# Side-chain swaps in a minibinder for a Bdellovibrio methyltransferase

The target is a SAM-dependent methyltransferase from Bdellovibrio.

Target sequence: MQLIFDQLLPGQPVWDFCCDHGILGISAYRSGLFPEVYFVDQVAHIMDQLRARFSEKHFDELSTSRAEFFTSAGEDLDTVLKGNVVIAGVGTHTIFKILNSLHQKDLLQAQRVILCPQNYEDKLIGFLSEIPNFQYEFCNEHYEFVERGRARKLLILHKKSVMESV

Starting binder: SEMARLKREVLRRQRQLMKVKQRAIDMRDDGDGRYSPEEIRRQARILKRAQREFQAFARAVYDSQ

Modelled complex:
């Protein structure tokens, strides 16, 4: 989790697709380094637990950040995503489905997208490379780590510069 | 760097707020029913100002790219 936190662009929003019960988003909120933190999960009781945490009396002392909660499948989001998008702890198919849907709707406008698929990282890279007019390129720096005895890879995408494509 | 300086100030103010909150807890254990919520609120305001300064600087850096 700290490895993902270290890759977030400060001063920008953070979108946490909360497969991990929002632990990253909570850390981003408490840091006070990001103006907004958005939590996305289709499971209502997970989102209700998150909302309850932010209603506790301790929240008024720690951070100027704003938190918002979307009980929605990621592919069904209907708002523009800016800043940082994090999708971790789900399969490659789910990640592709979310990103492709947001791209098709012209909603994926984040400067950085951080991905940690559960399996098949090379398959995900291939799927994303085939999206027409996809606005992102892979960062040359990829981070490897071990989680529960498995080697995992953190994929970092940067939004392409429009001026460079002309 | 200025961004690093501003981030260090946020961290410093986080530590200061935690110290004030810990002192309030310790005084409550001594049977003093009056803690200083005004000092906690003051330190929280200082922390939030530091956070806003950092966020504004970081946003300006990215907007200039």
């Amino acid at each position: 989790m700290q490895l993902i936190f270290d890759q977030l662009l400060p001063g920008q929003p953070v979108w946490d697709f909360c497969c991990d019960h929002g632990i990253l988003g909570i850390s981003a909120y408490r840091s006070g380094l990001f103006p907004e933190v958005y939590f996305v999960d289709q499971v209502a009781h997970i989102m209700d637990q998150l909302r309850a945490r932010f209603s506790e009396k301790h929240f008024d002392e720690l951070s100027t950040s704003r938190a918002e909660f979307f009980t929605s499948a990621g592919e069904d989001l209907d708002t523009v995503l800016k800043g940082n998008v994090v999708i971790a702890g789900v399969g490659t198919h789910t990640i592709f489905k979310i990103l492709n849907s947001l791209h098709q709707k012209d909603l994926l406008q984040a400067q950085r997208v951080i991905l940690c698929p559960q399996n098949y990282e090379d398959k995900l890279i291939g799927f994303l490379s085939e999206i027409p007019n996809f606005q992102y390129e892979f960062c040359n720096e990829h981070y490897e780590f071990v989680e529960r005895g498995r080697a995992r890879k953190l994929l970092i995408l940067h939004k392409k510069s429009v001026m460079e494509s002309v | 760097s200025e961004m690093a300086r501003l981030k260090r100030e946020v961290l410093r103010r986080q530590r200061q707020l935690m110290k004030v909150k810990q002192r309030a807890i310790d005084m409550r254990d001594d049977g003093d029913g009056r803690y200083s919520p005004e000092e906690i609120r003051r330190q929280a305001r200082i922390l939030k100002r530091a956070q806003r300064e950092f966020q504004a600087f970081a946003r300006a850096v990215y907007d200039s790219q």

Every structure and effect on binding described here comes from computation, not experiment.

## Helix 2 and the target's P10 loop

Problem 1. Binder A58 rests against target P10. Predict how A58W affects complex formation.

Solution. Complex formation is predicted to be strongly disfavoured, and the starting design remains the parent sequence. No reliable pose emerges, probably because tryptophan is too bulky for the space beside P10.

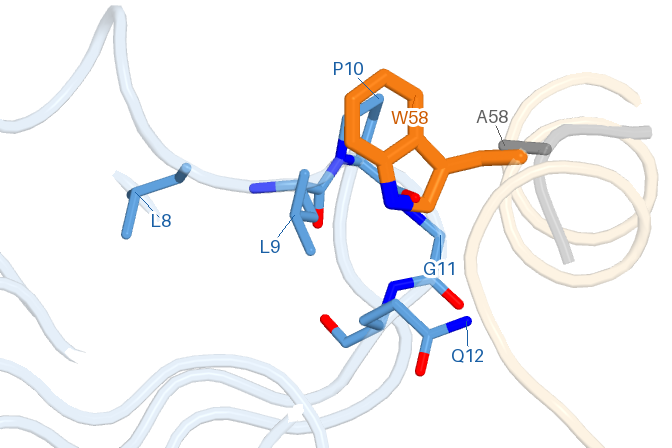
Binder A58W near target P10, with the old side chain gray, the new one orange and target residues blue. Throughout, dashed lines are the polar contacts of just the one model drawn; the discussion ignores those that don't recur across predictions.

Problem 2. Binder R52 lies against target T64, and binder F54 against target P10 and L33. True or false: R52D with F54H changes binding very little.

Solution. False; predicted binding deteriorates sharply, with no dependable pose. Histidine may suit the nonpolar patch poorly, or aspartate may be too short to cover T64. This mutant cannot separate the two.

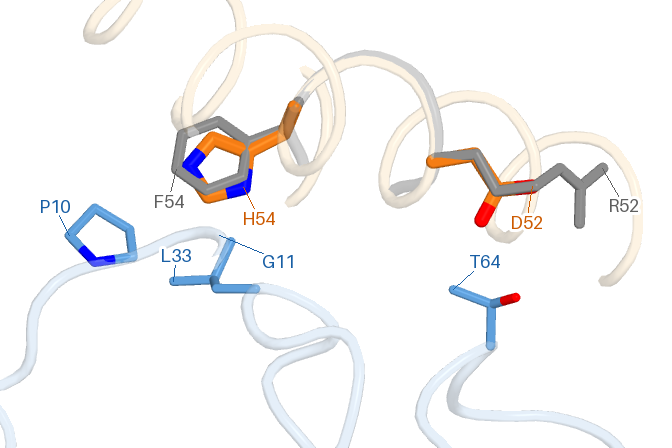
Binder R52D and F54H with target P10, L33 and T64.

Problem 3. Binder A58 touches target P10. Is A58N better than the parent sequence, worse, or the same?

Solution. Much worse, by prediction, and the binder finds no convincing placement. Since tryptophan also fares badly, the site seems to need something small and nonpolar.

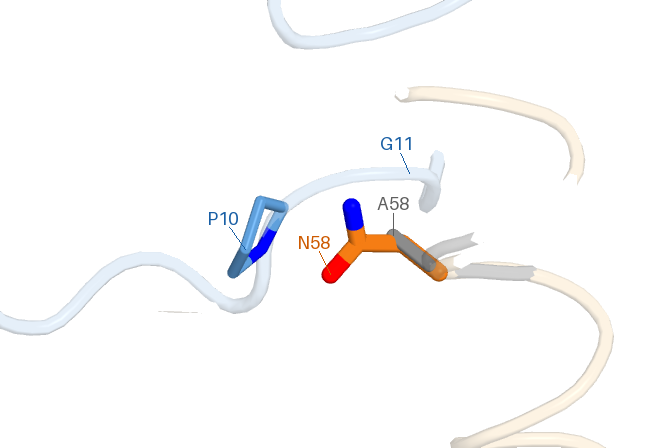
Binder A58N beside target P10 and G11.

## Helix 1 and target R30 to L33

Problem 4. Binder Q14 hydrogen-bonds to the backbone of target S31. What does Q14H do to complex formation?

Solution. Complex formation is predicted to be strongly favoured, and this mutant becomes the parent sequence. H14 lies against target L33. Binder K48 moves its hydrogen bond from the backbone of target D60 to that of E61 and meets L62, while binder K21 loses its salt bridge to E61 and binder Q51 leaves target S63. The gain may reflect this wider resettling as much as the ring itself.

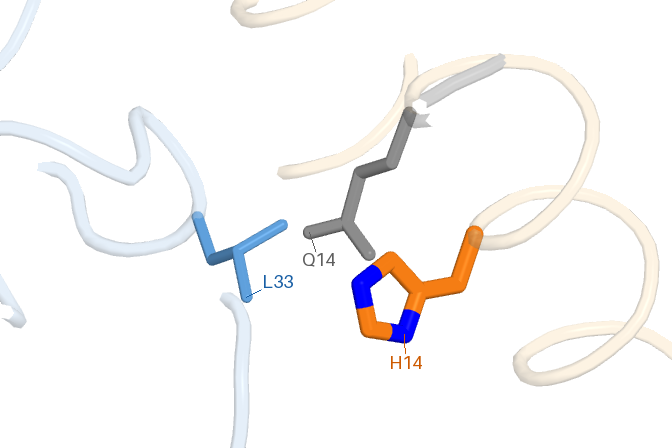
Binder Q14H next to target L33.

Problem 5. Binder K21 now hydrogen-bonds to the backbone of target R30. True or false: K21L hardly alters binding.

Solution. False; modelled binding falls steeply. L21 makes no lasting contact, so the hydrogen bond appears to be lost without compensation in this background.

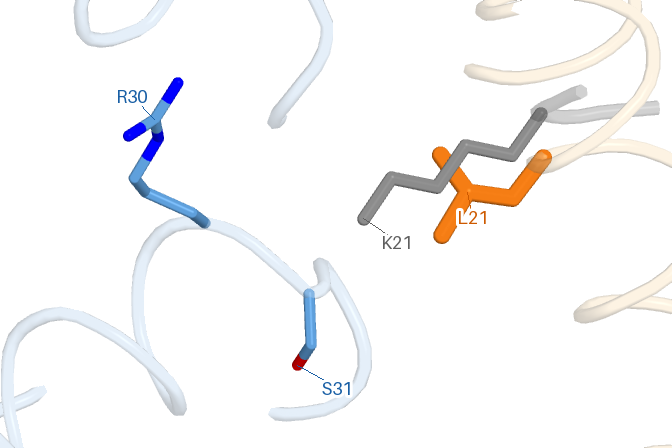
Binder K21L near target R30 and S31.

Problem 6. Binder K21 bonds to target R30's backbone, and binder A24 grazes target L62. Is K21L with A24I better, worse, or the same?

Solution. Worse in the prediction, though less severely than K21L alone, so the parent sequence stands. L21 now meets target S31 and L62, and I24 meets L62. Binder L17 and M18 reach target L33, but binder L47 loses L62. Isoleucine's extra nonpolar surface may partly offset the loss.

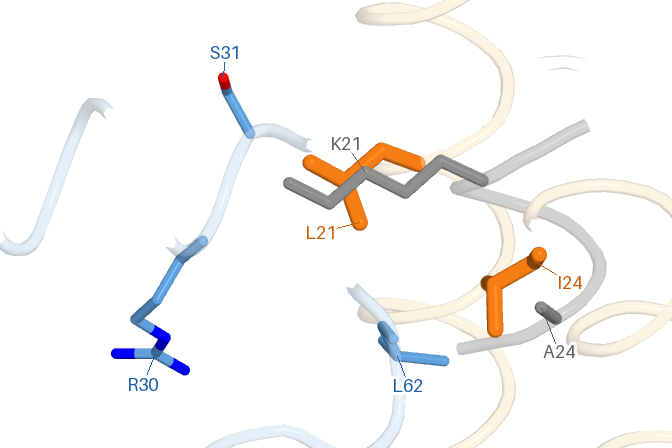
Binder K21L and A24I with target R30, S31 and L62.

## Helix 2 and the binder's tail

Problem 7. Binder Y62 covers target L9 and P10, and a backbone hydrogen bond links it to target Q111. Predict the effect of Y62F.

Solution. Complex formation is predicted to be essentially unaffected, and Y62 stays. Phenylalanine keeps these contacts, suggesting that the hydroxyl is dispensable.

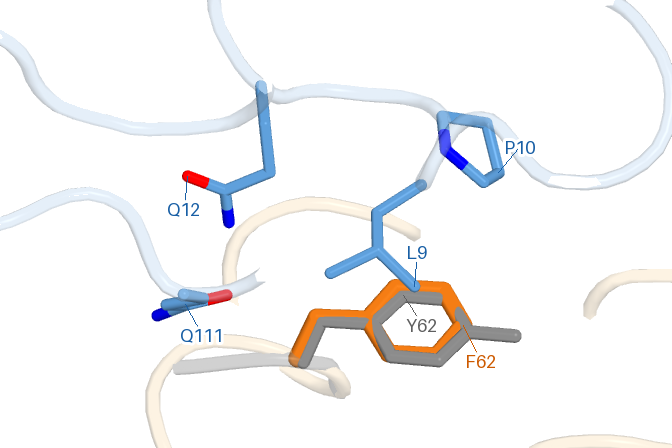
Binder Y62F with target L9, P10, Q12 and Q111.

Problem 8. Binder L47 touches target L62. Binder Q55 lies against target L33, F34 and P35, and hydrogen-bonds to T64 and the backbones of G32 and F34. True or false: L47Y with Q55D makes little difference.

Solution. False; computed binding deteriorates greatly, and no trustworthy pose remains. Aspartate is shorter than glutamine and cannot donate hydrogen bonds, while tyrosine may crowd L62. Either swap could be responsible.

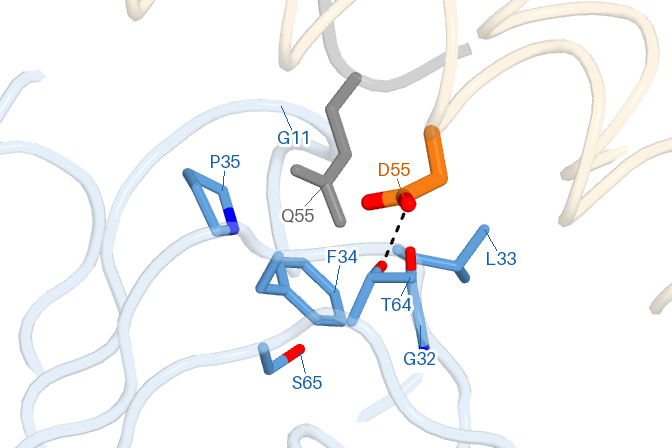
Binder Q55D among target G32, L33, F34, P35 and T64.

Problem 9. Binder Q51 sits against target G32 and hydrogen-bonds to T64 and the backbones of L62 and T64. Does Q51K make binding better, worse, or the same?

Solution. Far worse, as modelled, with no credible pose. An amide both donates and accepts hydrogen bonds, whereas lysine only donates and probably brings a charge into a confined site.

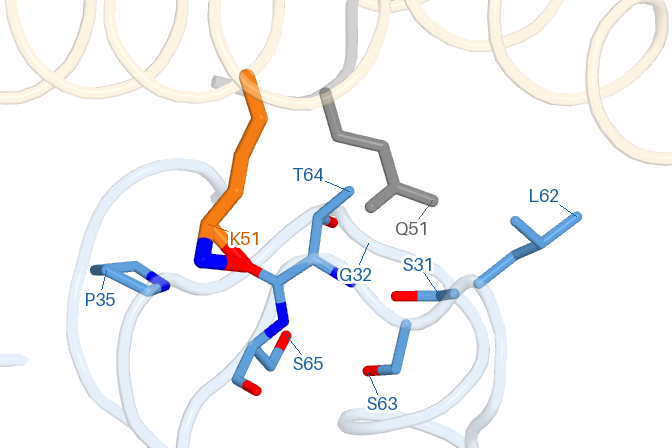
Binder Q51K among target G32, L62, S63 and T64.

Problem 10. Binder Q65, at the chain's end, just brushes target Q111 and H158. How does Q65K affect complex formation?

Solution. No real change is predicted, and the swap is dropped. K65 holds no steady contact and probably faces solvent.

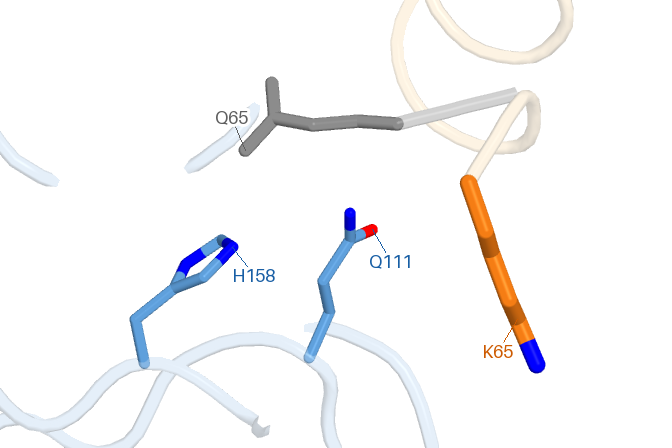
Binder Q65K near target Q111 and H158.

## Around target L62 and L33

Problem 11. Binder A44 scarcely reaches target L62. True or false: A44I leaves binding much as it is.

Solution. False; predicted binding improves, and A44I joins Q14H in the parent sequence. I44 packs against target L62, as binder I25 now does too. The larger hydrophobic side chain probably fills space that alanine leaves open.

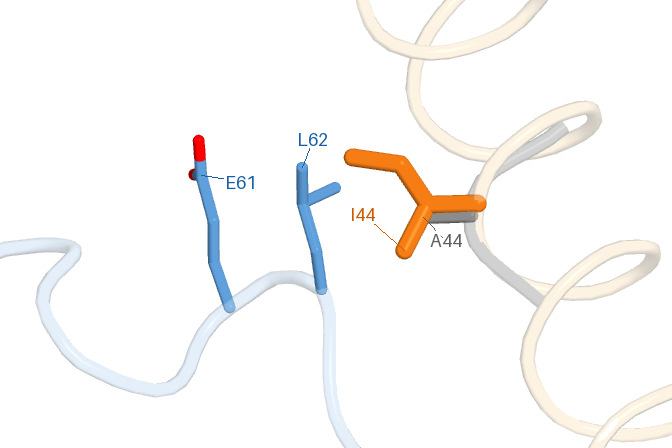
Binder A44I beside target E61 and L62.

Problem 12. Binder H14 touches target L33, and binder K21 bonds to target R30's backbone. Is H14Q with K21L better, worse, or the same?

Solution. Better, by prediction, and both swaps enter the parent sequence. Q14 keeps the L33 contact, binder M18 gains one, and L21 settles against target S31 and L62. Unlike the earlier K21L mutants, this one has Q14 and I44, either of which might help leucine fit. Neither new swap can take the credit alone.

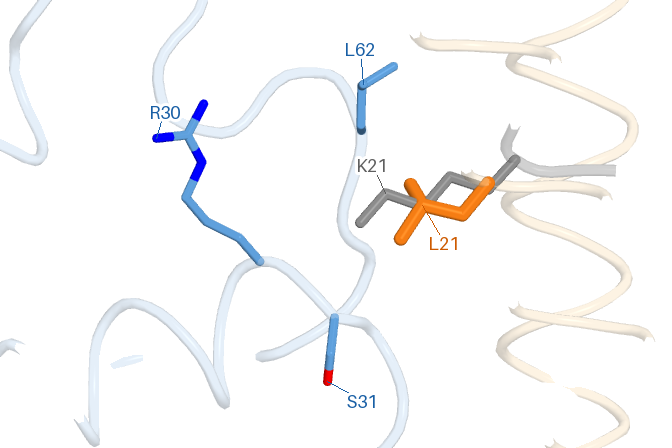
Binder K21L with target R30, S31 and L62.

## Contacts along both helices and the tail

Problem 13. Binder Y62 lies over target L9, P10 and Q12, with a backbone hydrogen bond linking it to Q111. Predict the outcome of Y62R.

Solution. Complex formation is predicted to be heavily disfavoured, and the pose becomes uncertain. Given that phenylalanine is tolerated, this largely nonpolar patch seems to prefer an aromatic ring to a flexible, charged chain.

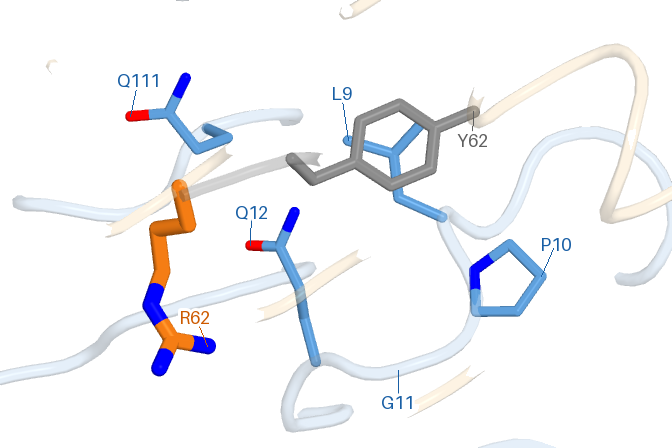
Binder Y62R with target L9, P10, Q12 and Q111.

Problem 14. Binder Q65 now has no persistent target contact. True or false: Q65T changes binding very little.

Solution. True, in the model, and Q65 stays. Threonine is equally detached, consistent with a position outside the interface.

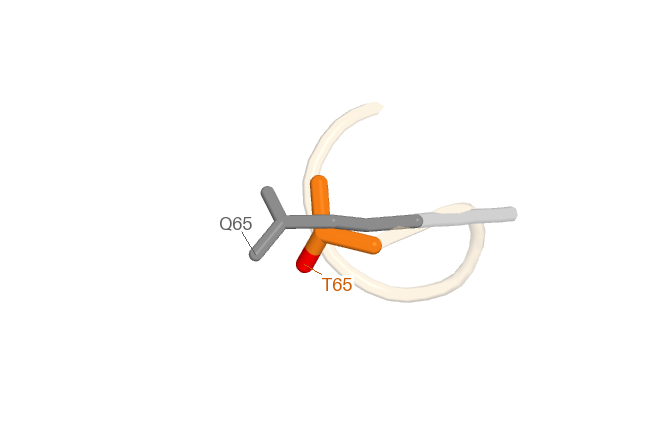
Binder Q65T, with no target residue close enough to show.

Problem 15. Binder R52 leans on target T64. Is R52K better, worse, or the same?

Solution. About the same, as computed, so R52 stays. K52 keeps the T64 contact, although binder Q55 loses its contact with target L33. Either long side chain can apparently cover the threonine.

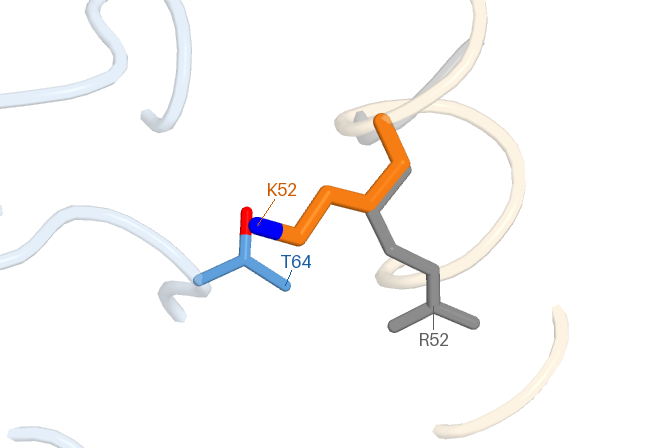
Binder R52K against target T64.

Problem 16. Binder L21 packs against target S31 and L62. What does L21R do to complex formation?

Solution. It is predicted to leave complex formation about unchanged, and L21 stays. R21 hydrogen-bonds to target R30's backbone, as lysine does, which seems a fair trade for leucine's packing.

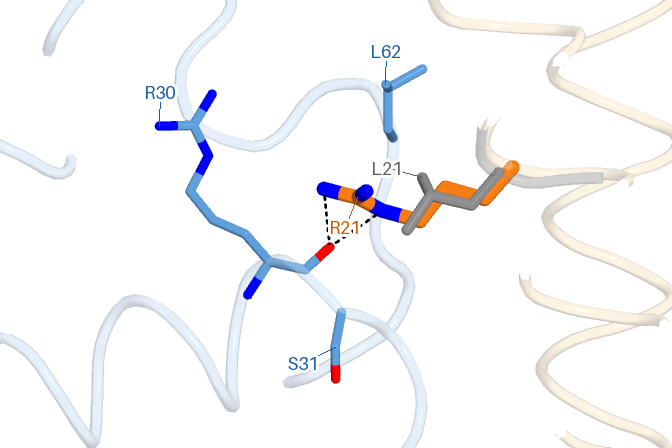
Binder L21R with target R30, S31 and L62.

## What this target wants

The best design is the mutant from Problem 12, predicted to bind far better than the start and modelled with a confident interface. With position 14 back to glutamine, it differs only by K21L and A44I.

Final binder: SEMARLKREVLRRQRQLMKVLQRAIDMRDDGDGRYSPEEIRRQIRILKRAQREFQAFARAVYDSQ

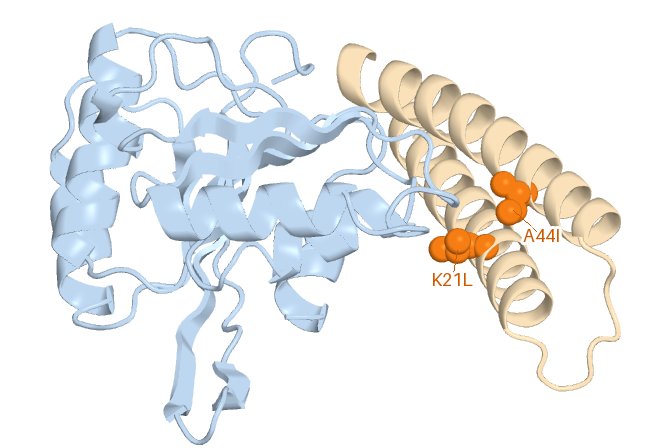
The final complex, with the target pale blue, the binder pale orange and side chains changed from the start as orange spheres.

The predictions favour a polar centre flanked by nonpolar packing. Binder Q51 and Q55 supply amides that hydrogen-bond to T64 and the backbone of the target's loops. On one side, target L9 and P10 favour a small binder A58 and an aromatic Y or F at 62, with binder F54 spanning P10 and L33. On the other, target L62 favours hydrophobic cover from binder I44, alongside L47 and L21.

Helix 1 depends on context. Binder position 14 can meet target L33 with histidine or glutamine, and position 21 suits either a basic residue that reaches R30's backbone or a leucine placed where it can pack. Position 52 accepts arginine or lysine, and position 65 appears indifferent.

The predictions argue against bulk or polarity at binder position 58, lysine at 51 and arginine at 62. They also disfavour R52D with F54H and L47Y with Q55D, though only as pairs.